Side-chain swaps in a minibinder against an OmpR/PhoB-type domain

The target is an OmpR/PhoB-type domain-containing protein from Eubacteriales.

Target sequence: MKKNIGYVNLDSSIALWLMEHLPPGELKNGIEDLLNKECSSLILESDTDELSVWDHSVIRCGTLEIYPKSRKVEQNGTEISLTPKEFDILLFLARNRGEVFTKEQIYQAVWDGEYLMDDSNIMAFIRKIRKKIEPNPDAPEYIVTIWGIGYKFSDRL

Starting binder: QELEFPDPGRPLRAVLRFPDGTVVSIYIFLLRQEGDEEELLLIFVVRRNGERYSFAERVRVERQ

All structures and binding changes here are computed predictions, not measurements.

1. The first mutant is I43->T + R63->M. Binder I43, on strand 3, rests against target F92, Q105 and A109, while loop residue R63 grazes target H21. Predicted binding deteriorates, so the starting binder remains the current lead. The mutant cannot be placed reliably on the target, but a smaller, polar threonine probably suits this largely hydrophobic patch poorly.

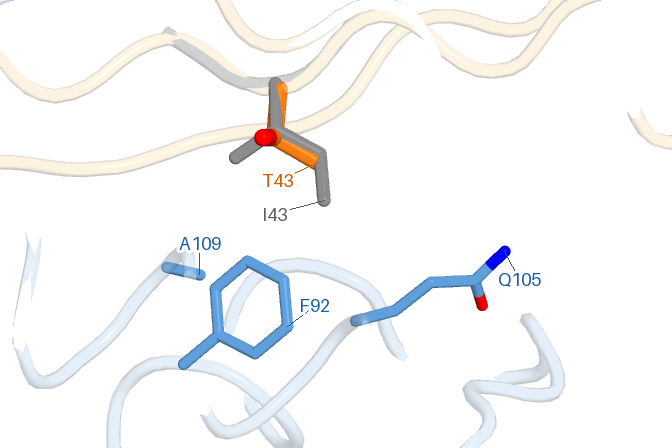
Binder I43->T beside target F92, Q105 and A109, with the old side chain gray, the new one orange and target residues blue. In every panel, a dashed line is a polar contact in that particular model; the description keeps to bonds found in a majority of the models.

2. L42->R + R47->M alters strand 3, where binder L42 touches target L18 and R47 forms a salt bridge with target D112. The pair severely impairs modelled binding and leaves no dependable structure. Burying a charge among hydrophobic residues and removing a salt bridge are both plausible causes.

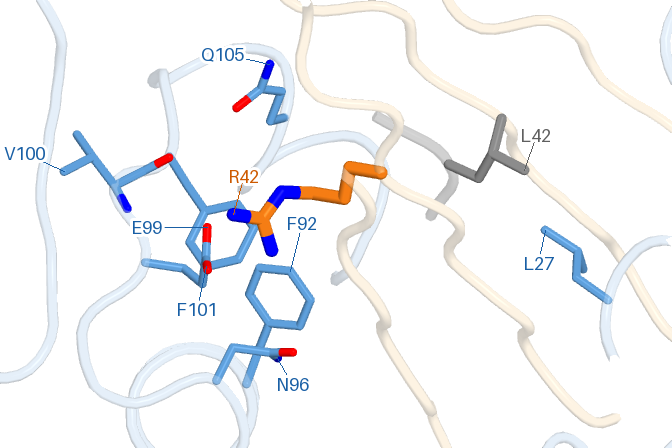
Binder L42->R, overlaid on the earlier design's pose, with target L27, F92, N96 and F101.

3. In R48->P + R63->E, binder R48 on strand 3 starts against target W54, and R63 at the fringe of target H21. This mutant is expected to bind far less strongly. Its contacts are uncertain, though proline, which lacks a backbone NH, may disrupt the strand.

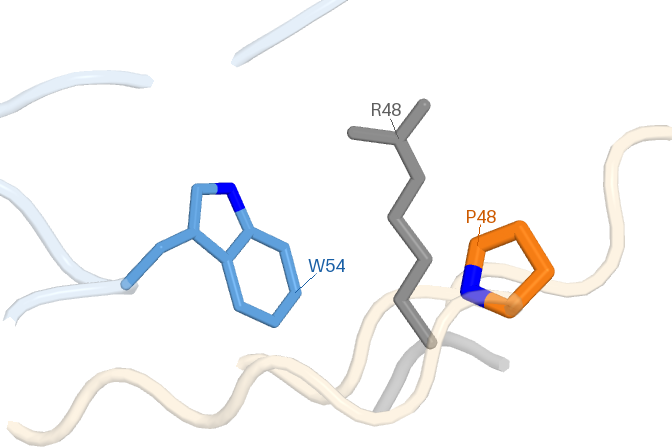
Binder R48->P, overlaid on the earlier design's pose, with target W54.

4. Next is L3->I + F29->T. Binder loop residue L3 lies on target I14 and W17, and F29, on strand 2, spans target E104, Q105 and Q108. The result is a decline in predicted binding. No trustworthy placement emerges; threonine may be too small to cover the helix face as the ring does.

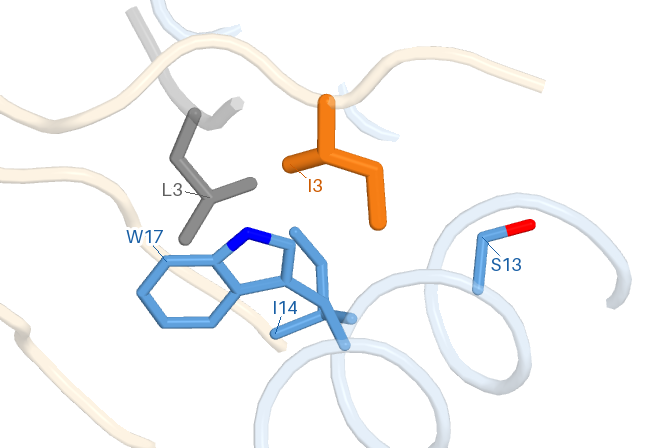
Binder L3->I near target S13, I14 and W17.

5. E38->L + V59->I changes binder E38 on strand 3, which skims target W17, and V59 on strand 4, which meets target L22. Computed binding remains comparable, and neither swap is kept. Binder L38 finds no steady partner, I59 still meets target L22, and P11 leaves target Q108. Position 59 seems to tolerate a slightly larger aliphatic group.

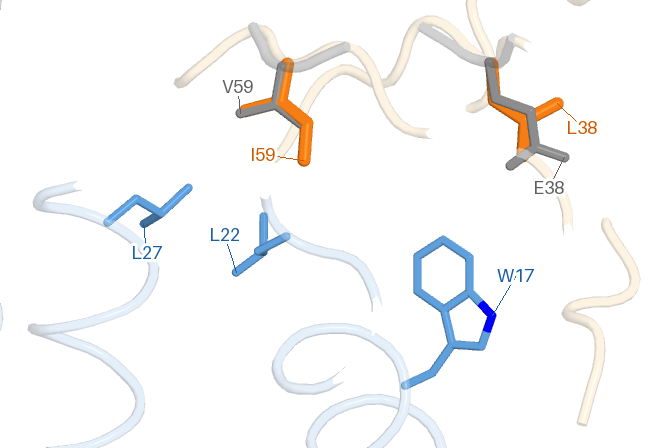
Binder V59->I and E38->L with target W17, L22 and L27.

6. S25->A + F44->W replaces a strand 2 serine that hydrogen-bonds to target D112 and a strand 3 phenylalanine nestled against target L27 and L42. Together they impair predicted binding. The bound arrangement is unclear, so either the missing hydroxyl or crowding by the larger ring could be responsible.

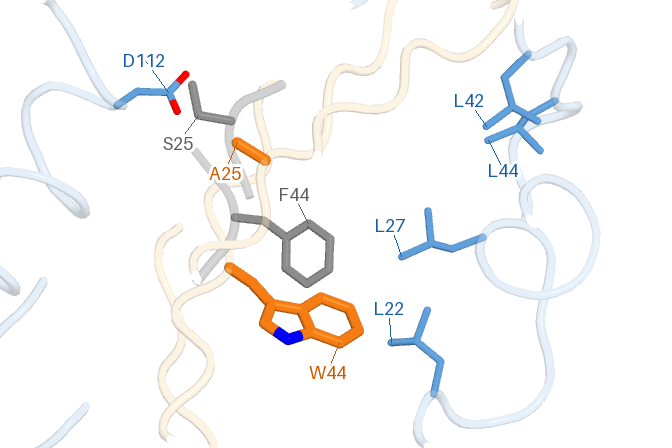
Binder F44->W and S25->A with target L22, L27, L42, L44 and D112.

7. Now take E2->D + R52->E. Binder loop residue E2 brushes target W17. Binder R52, on strand 4, hydrogen-bonds to the backbone of target A109 and V110, close to the like-charged target K85. The mutant is predicted to bind much more weakly and has no reliable placement. Glutamate cannot donate hydrogen bonds to backbone carbonyls, and nearby target D88 and D112 may repel it.

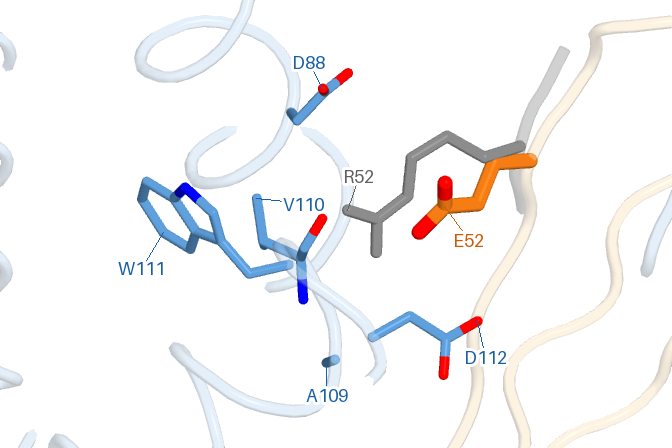
Binder R52->E with target D88, A109, V110 and D112.

8. L3->V + Y27->R shortens the binder's contact with target I14 and W17, and replaces a strand 2 tyrosine that lies on target Q108 and hydrogen-bonds to D112. What follows is a drop in modelled binding, with the new contacts unresolved. A positive charge near an aspartate is apparently no guarantee of a gain, although the valine may be at fault.

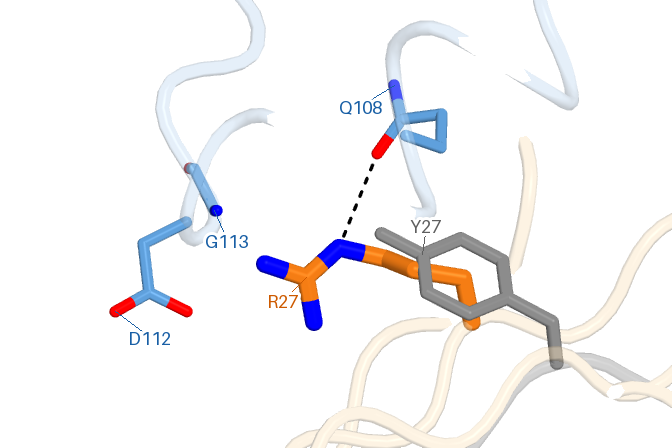
Binder Y27->R with target Q108, D112 and G113.

9. L3->V + A56->F pairs the same loop swap with one on strand 4, where binder A56 touches target F101 and hydrogen-bonds through its backbone to target N96. Predicted binding worsens, and no convincing complex forms. Phenylalanine may push the strand away. Every mutant at position 3 so far also loses ground, but none isolates that swap.

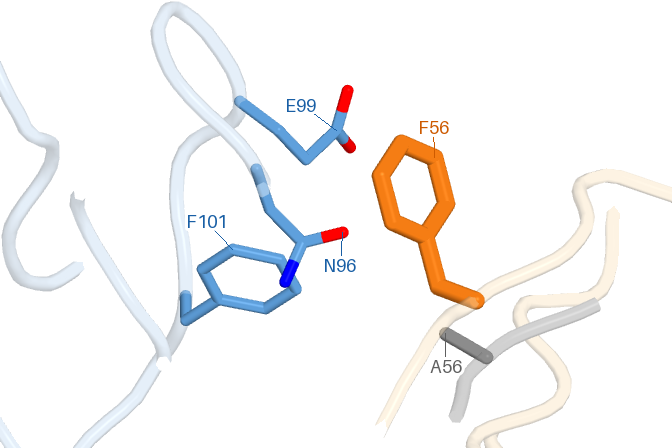
Binder A56->F with target N96, E99 and F101.

10. L16->F + F18->Y changes strand 1 residues that both lean on target L34. The pair improves predicted binding and becomes the current lead. Binder F16 reaches target A15, while Y18 lies against target L34, K37 and C39 and hydrogen-bonds to the L34 backbone. Elsewhere the binder gains contact with target I43 and P23, while its V46 and R48 leave target W54 and its Y53 loses a hydrogen bond to target H56. Fuller packing and the added hydroxyl may both help.

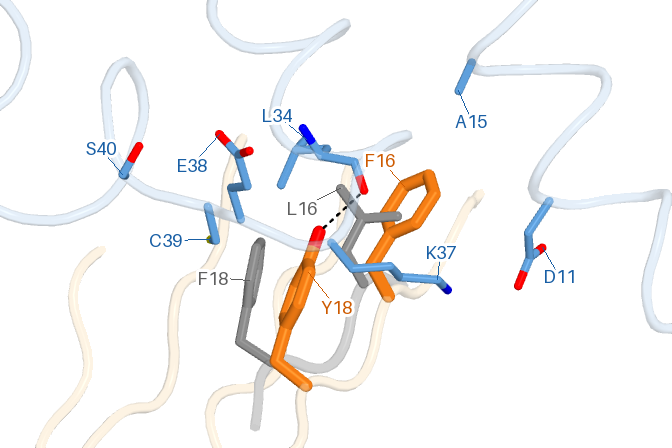
Binder F18->Y and L16->F with target A15, L34, K37 and C39.

11. A14->T + R52->K comes next. Binder A14, on strand 1, touches target D11 and I14; R52 holds the backbone of target A109 and V110 and here also pairs with target E114. The mutant is expected to bind more strongly, and both swaps join the current lead. Binder T14 hydrogen-bonds to the target D11 backbone. K52 keeps the bond to target V110 and forms a salt bridge with target D88, while binder V46 and R48 return to target W54. Read alongside mutant 7, this suggests that position 52 prefers a positive hydrogen-bond donor, though T14 may share the credit.

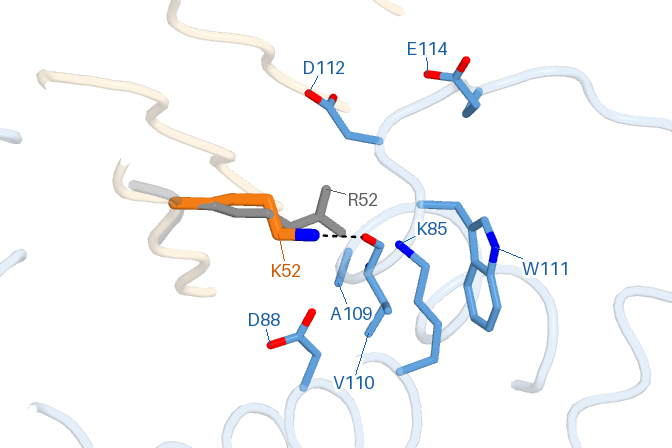
Binder R52->K with target K85, D88, A109, V110 and E114.

12. In L12->P + R48->H, binder L12 on strand 1 hardly reaches target I14, and R48 rests on target W54. Introducing them brings a steep decline in computed binding. H48 retains that contact and P12 has no stable partner, but the binder shifts: its L3 leaves target W17, its F16 trades target L35 for L27, and its R10 loses a salt bridge to target E104. Proline in a strand is again a suspect, though both this mutant and mutant 3 also remove R48.

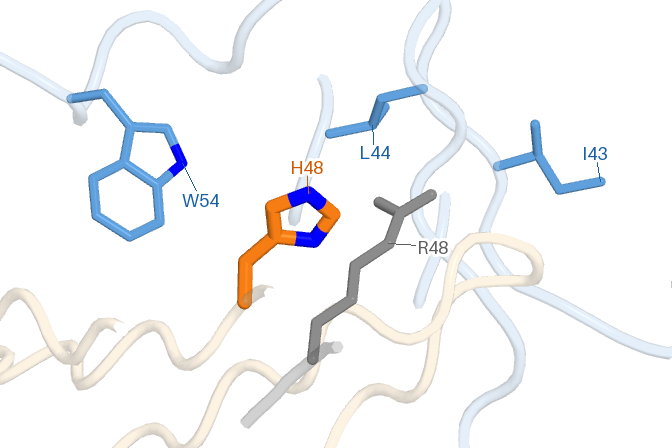
Binder R48->H with target I43, L44 and W54.

13. Y27->L + L31->V alters strand 2. Binder Y27 covers target Q108 and D112, hydrogen-bonding to D112 and the G113 backbone, while L31 grazes target Q105. Predicted binding stays about level, and the current lead stands. L27 keeps only target Q108, and V31 makes no lasting contact. The tyrosine's hydrogen bonds thus appear dispensable, at least with leucine in its place.

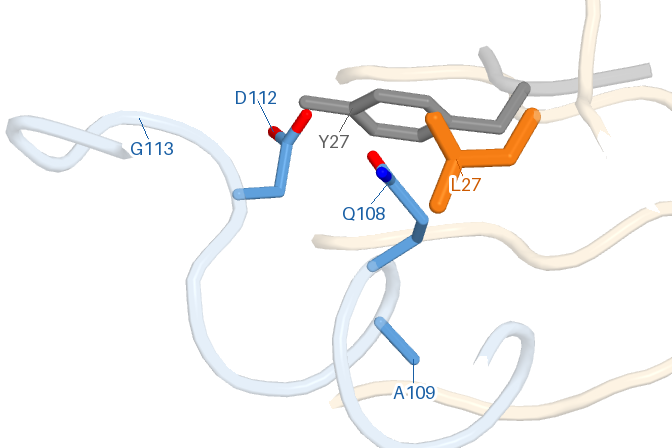
Binder Y27->L with target Q108, A109, D112 and G113.

14. F29->R + R58->E replaces the binder's ring over target E104, Q105 and Q108, along with its strand 4 salt bridge to target E99. This greatly impairs modelled binding, and the geometry is uncertain. Binder E58 would probably repel target E99, and losing the ring may also matter, as in mutant 4.

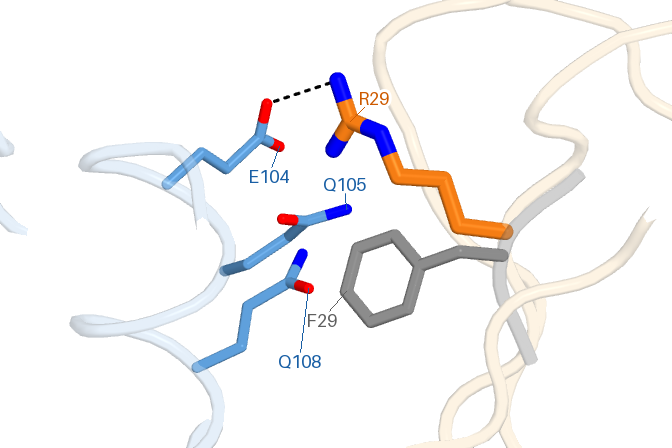
Binder F29->R with target E104, Q105 and Q108.

15. E2->Y + Y27->T revisits the binder's faint contact with target W17 and its tyrosine at target Q108, D112 and G113. The mutant is predicted to bind far less strongly. Y2 remains marginal and T27 touches only target Q108, while binder R10, P11 and I28 lose target E104, Q108 and L18, respectively. Since leucine sheds the same hydrogen bonds without evident cost, threonine's small, branched shape is a likelier cause, though Y2 cannot be excluded.

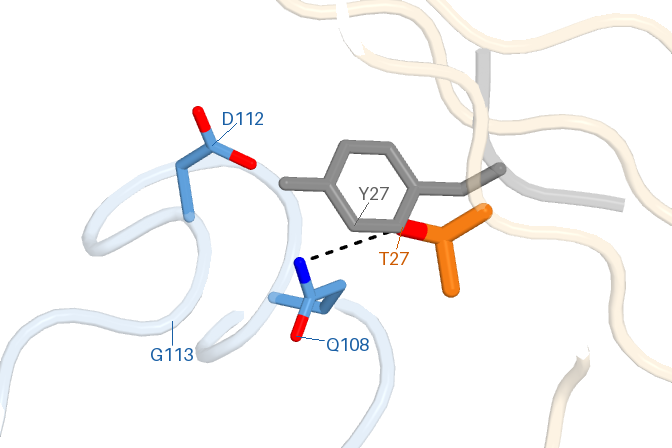
Binder Y27->T with target Q108, D112 and G113.

16. F55->I + V59->Y alters strand 4, where binder F55 meets target V53 and V59 sits among target L22, P23 and L27. The outcome is a large fall in predicted binding. I55 keeps its partner, but Y59 loses target P23, and binder L42 and E57 part from target L27. Tyrosine may be too bulky where isoleucine fits, or the ring at 55 may be missed.

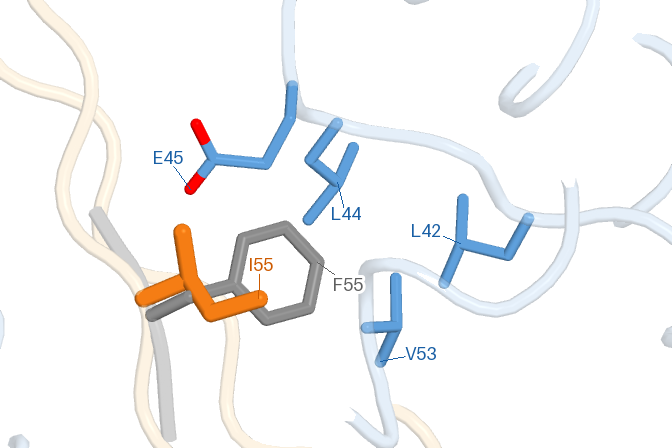
Binder F55->I with target L42, L44, E45 and V53.

17. Y53->V + E57->R also lies on strand 4. Binder Y53 contacts target V53, W54 and R95, and E57 touches target L27. Predicted binding improves, making this the current lead. The new valine keeps target V53 and W54 while giving up R95, and binder R57 touches both target L27 and L51. Valine's preference for strands and arginine's longer reach may contribute, but these modest contact changes do not settle the cause.

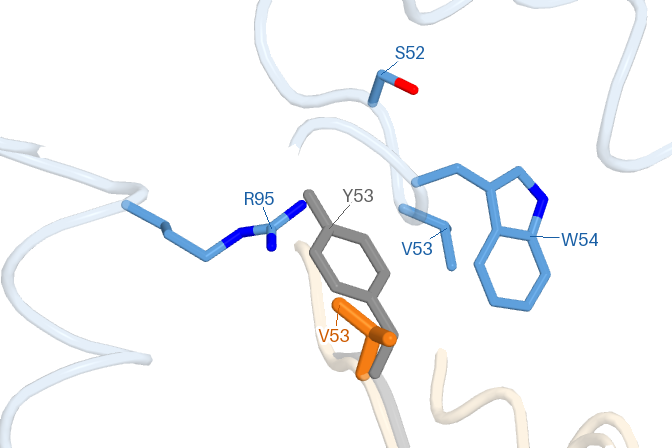
Binder Y53->V with target S52, V53, W54 and R95.

The best design is mutant 17, which carries A14->T + L16->F + F18->Y + R52->K + Y53->V + E57->R. It is predicted to bind far better than the starting binder, with a confidently modelled interface.

Final binder: QELEFPDPGRPLRTVFRYPDGTVVSIYIFLLRQEGDEEELLLIFVVRRNGEKVSFARRVRVERQ

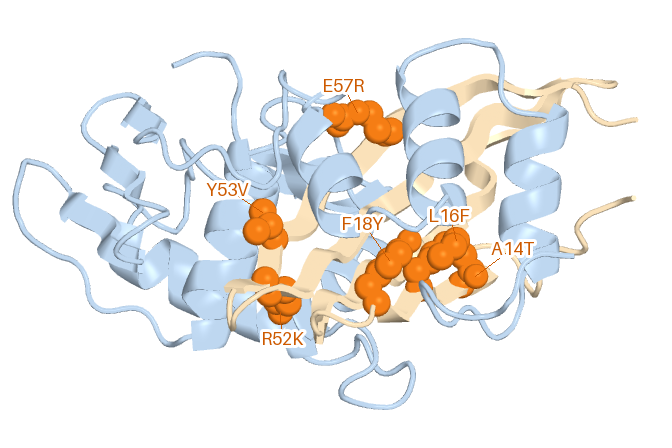
The final complex, with the target pale blue, the binder pale orange and side chains that differ from the start as orange spheres.

The predictions favor a binder whose strands carry a broad hydrophobic interface. Binder F16 and Y18 cover target L34, L42 and F44 meet target L27, I43 meets target F92, and F29 lies along the target helix around Q105. Position 27 accepts tyrosine or leucine, 59 accepts valine or isoleucine, and valine suffices at 53, with arginine at 57 reaching target L51.

Around this packing, the favored designs place a hydroxyl at 14 near the target D11 backbone, and positive side chains at 47, 52 and 58 facing target D112, D88 and E99, respectively. The predictions argue against prolines in strands, acids at 52 or 58, arginine at 27, 29 or 42, threonine at 27, 29 or 43, large added bulk at 44, 56 or 59, and replacing L3. Because every mutant combines swaps, each single-position preference remains an inference.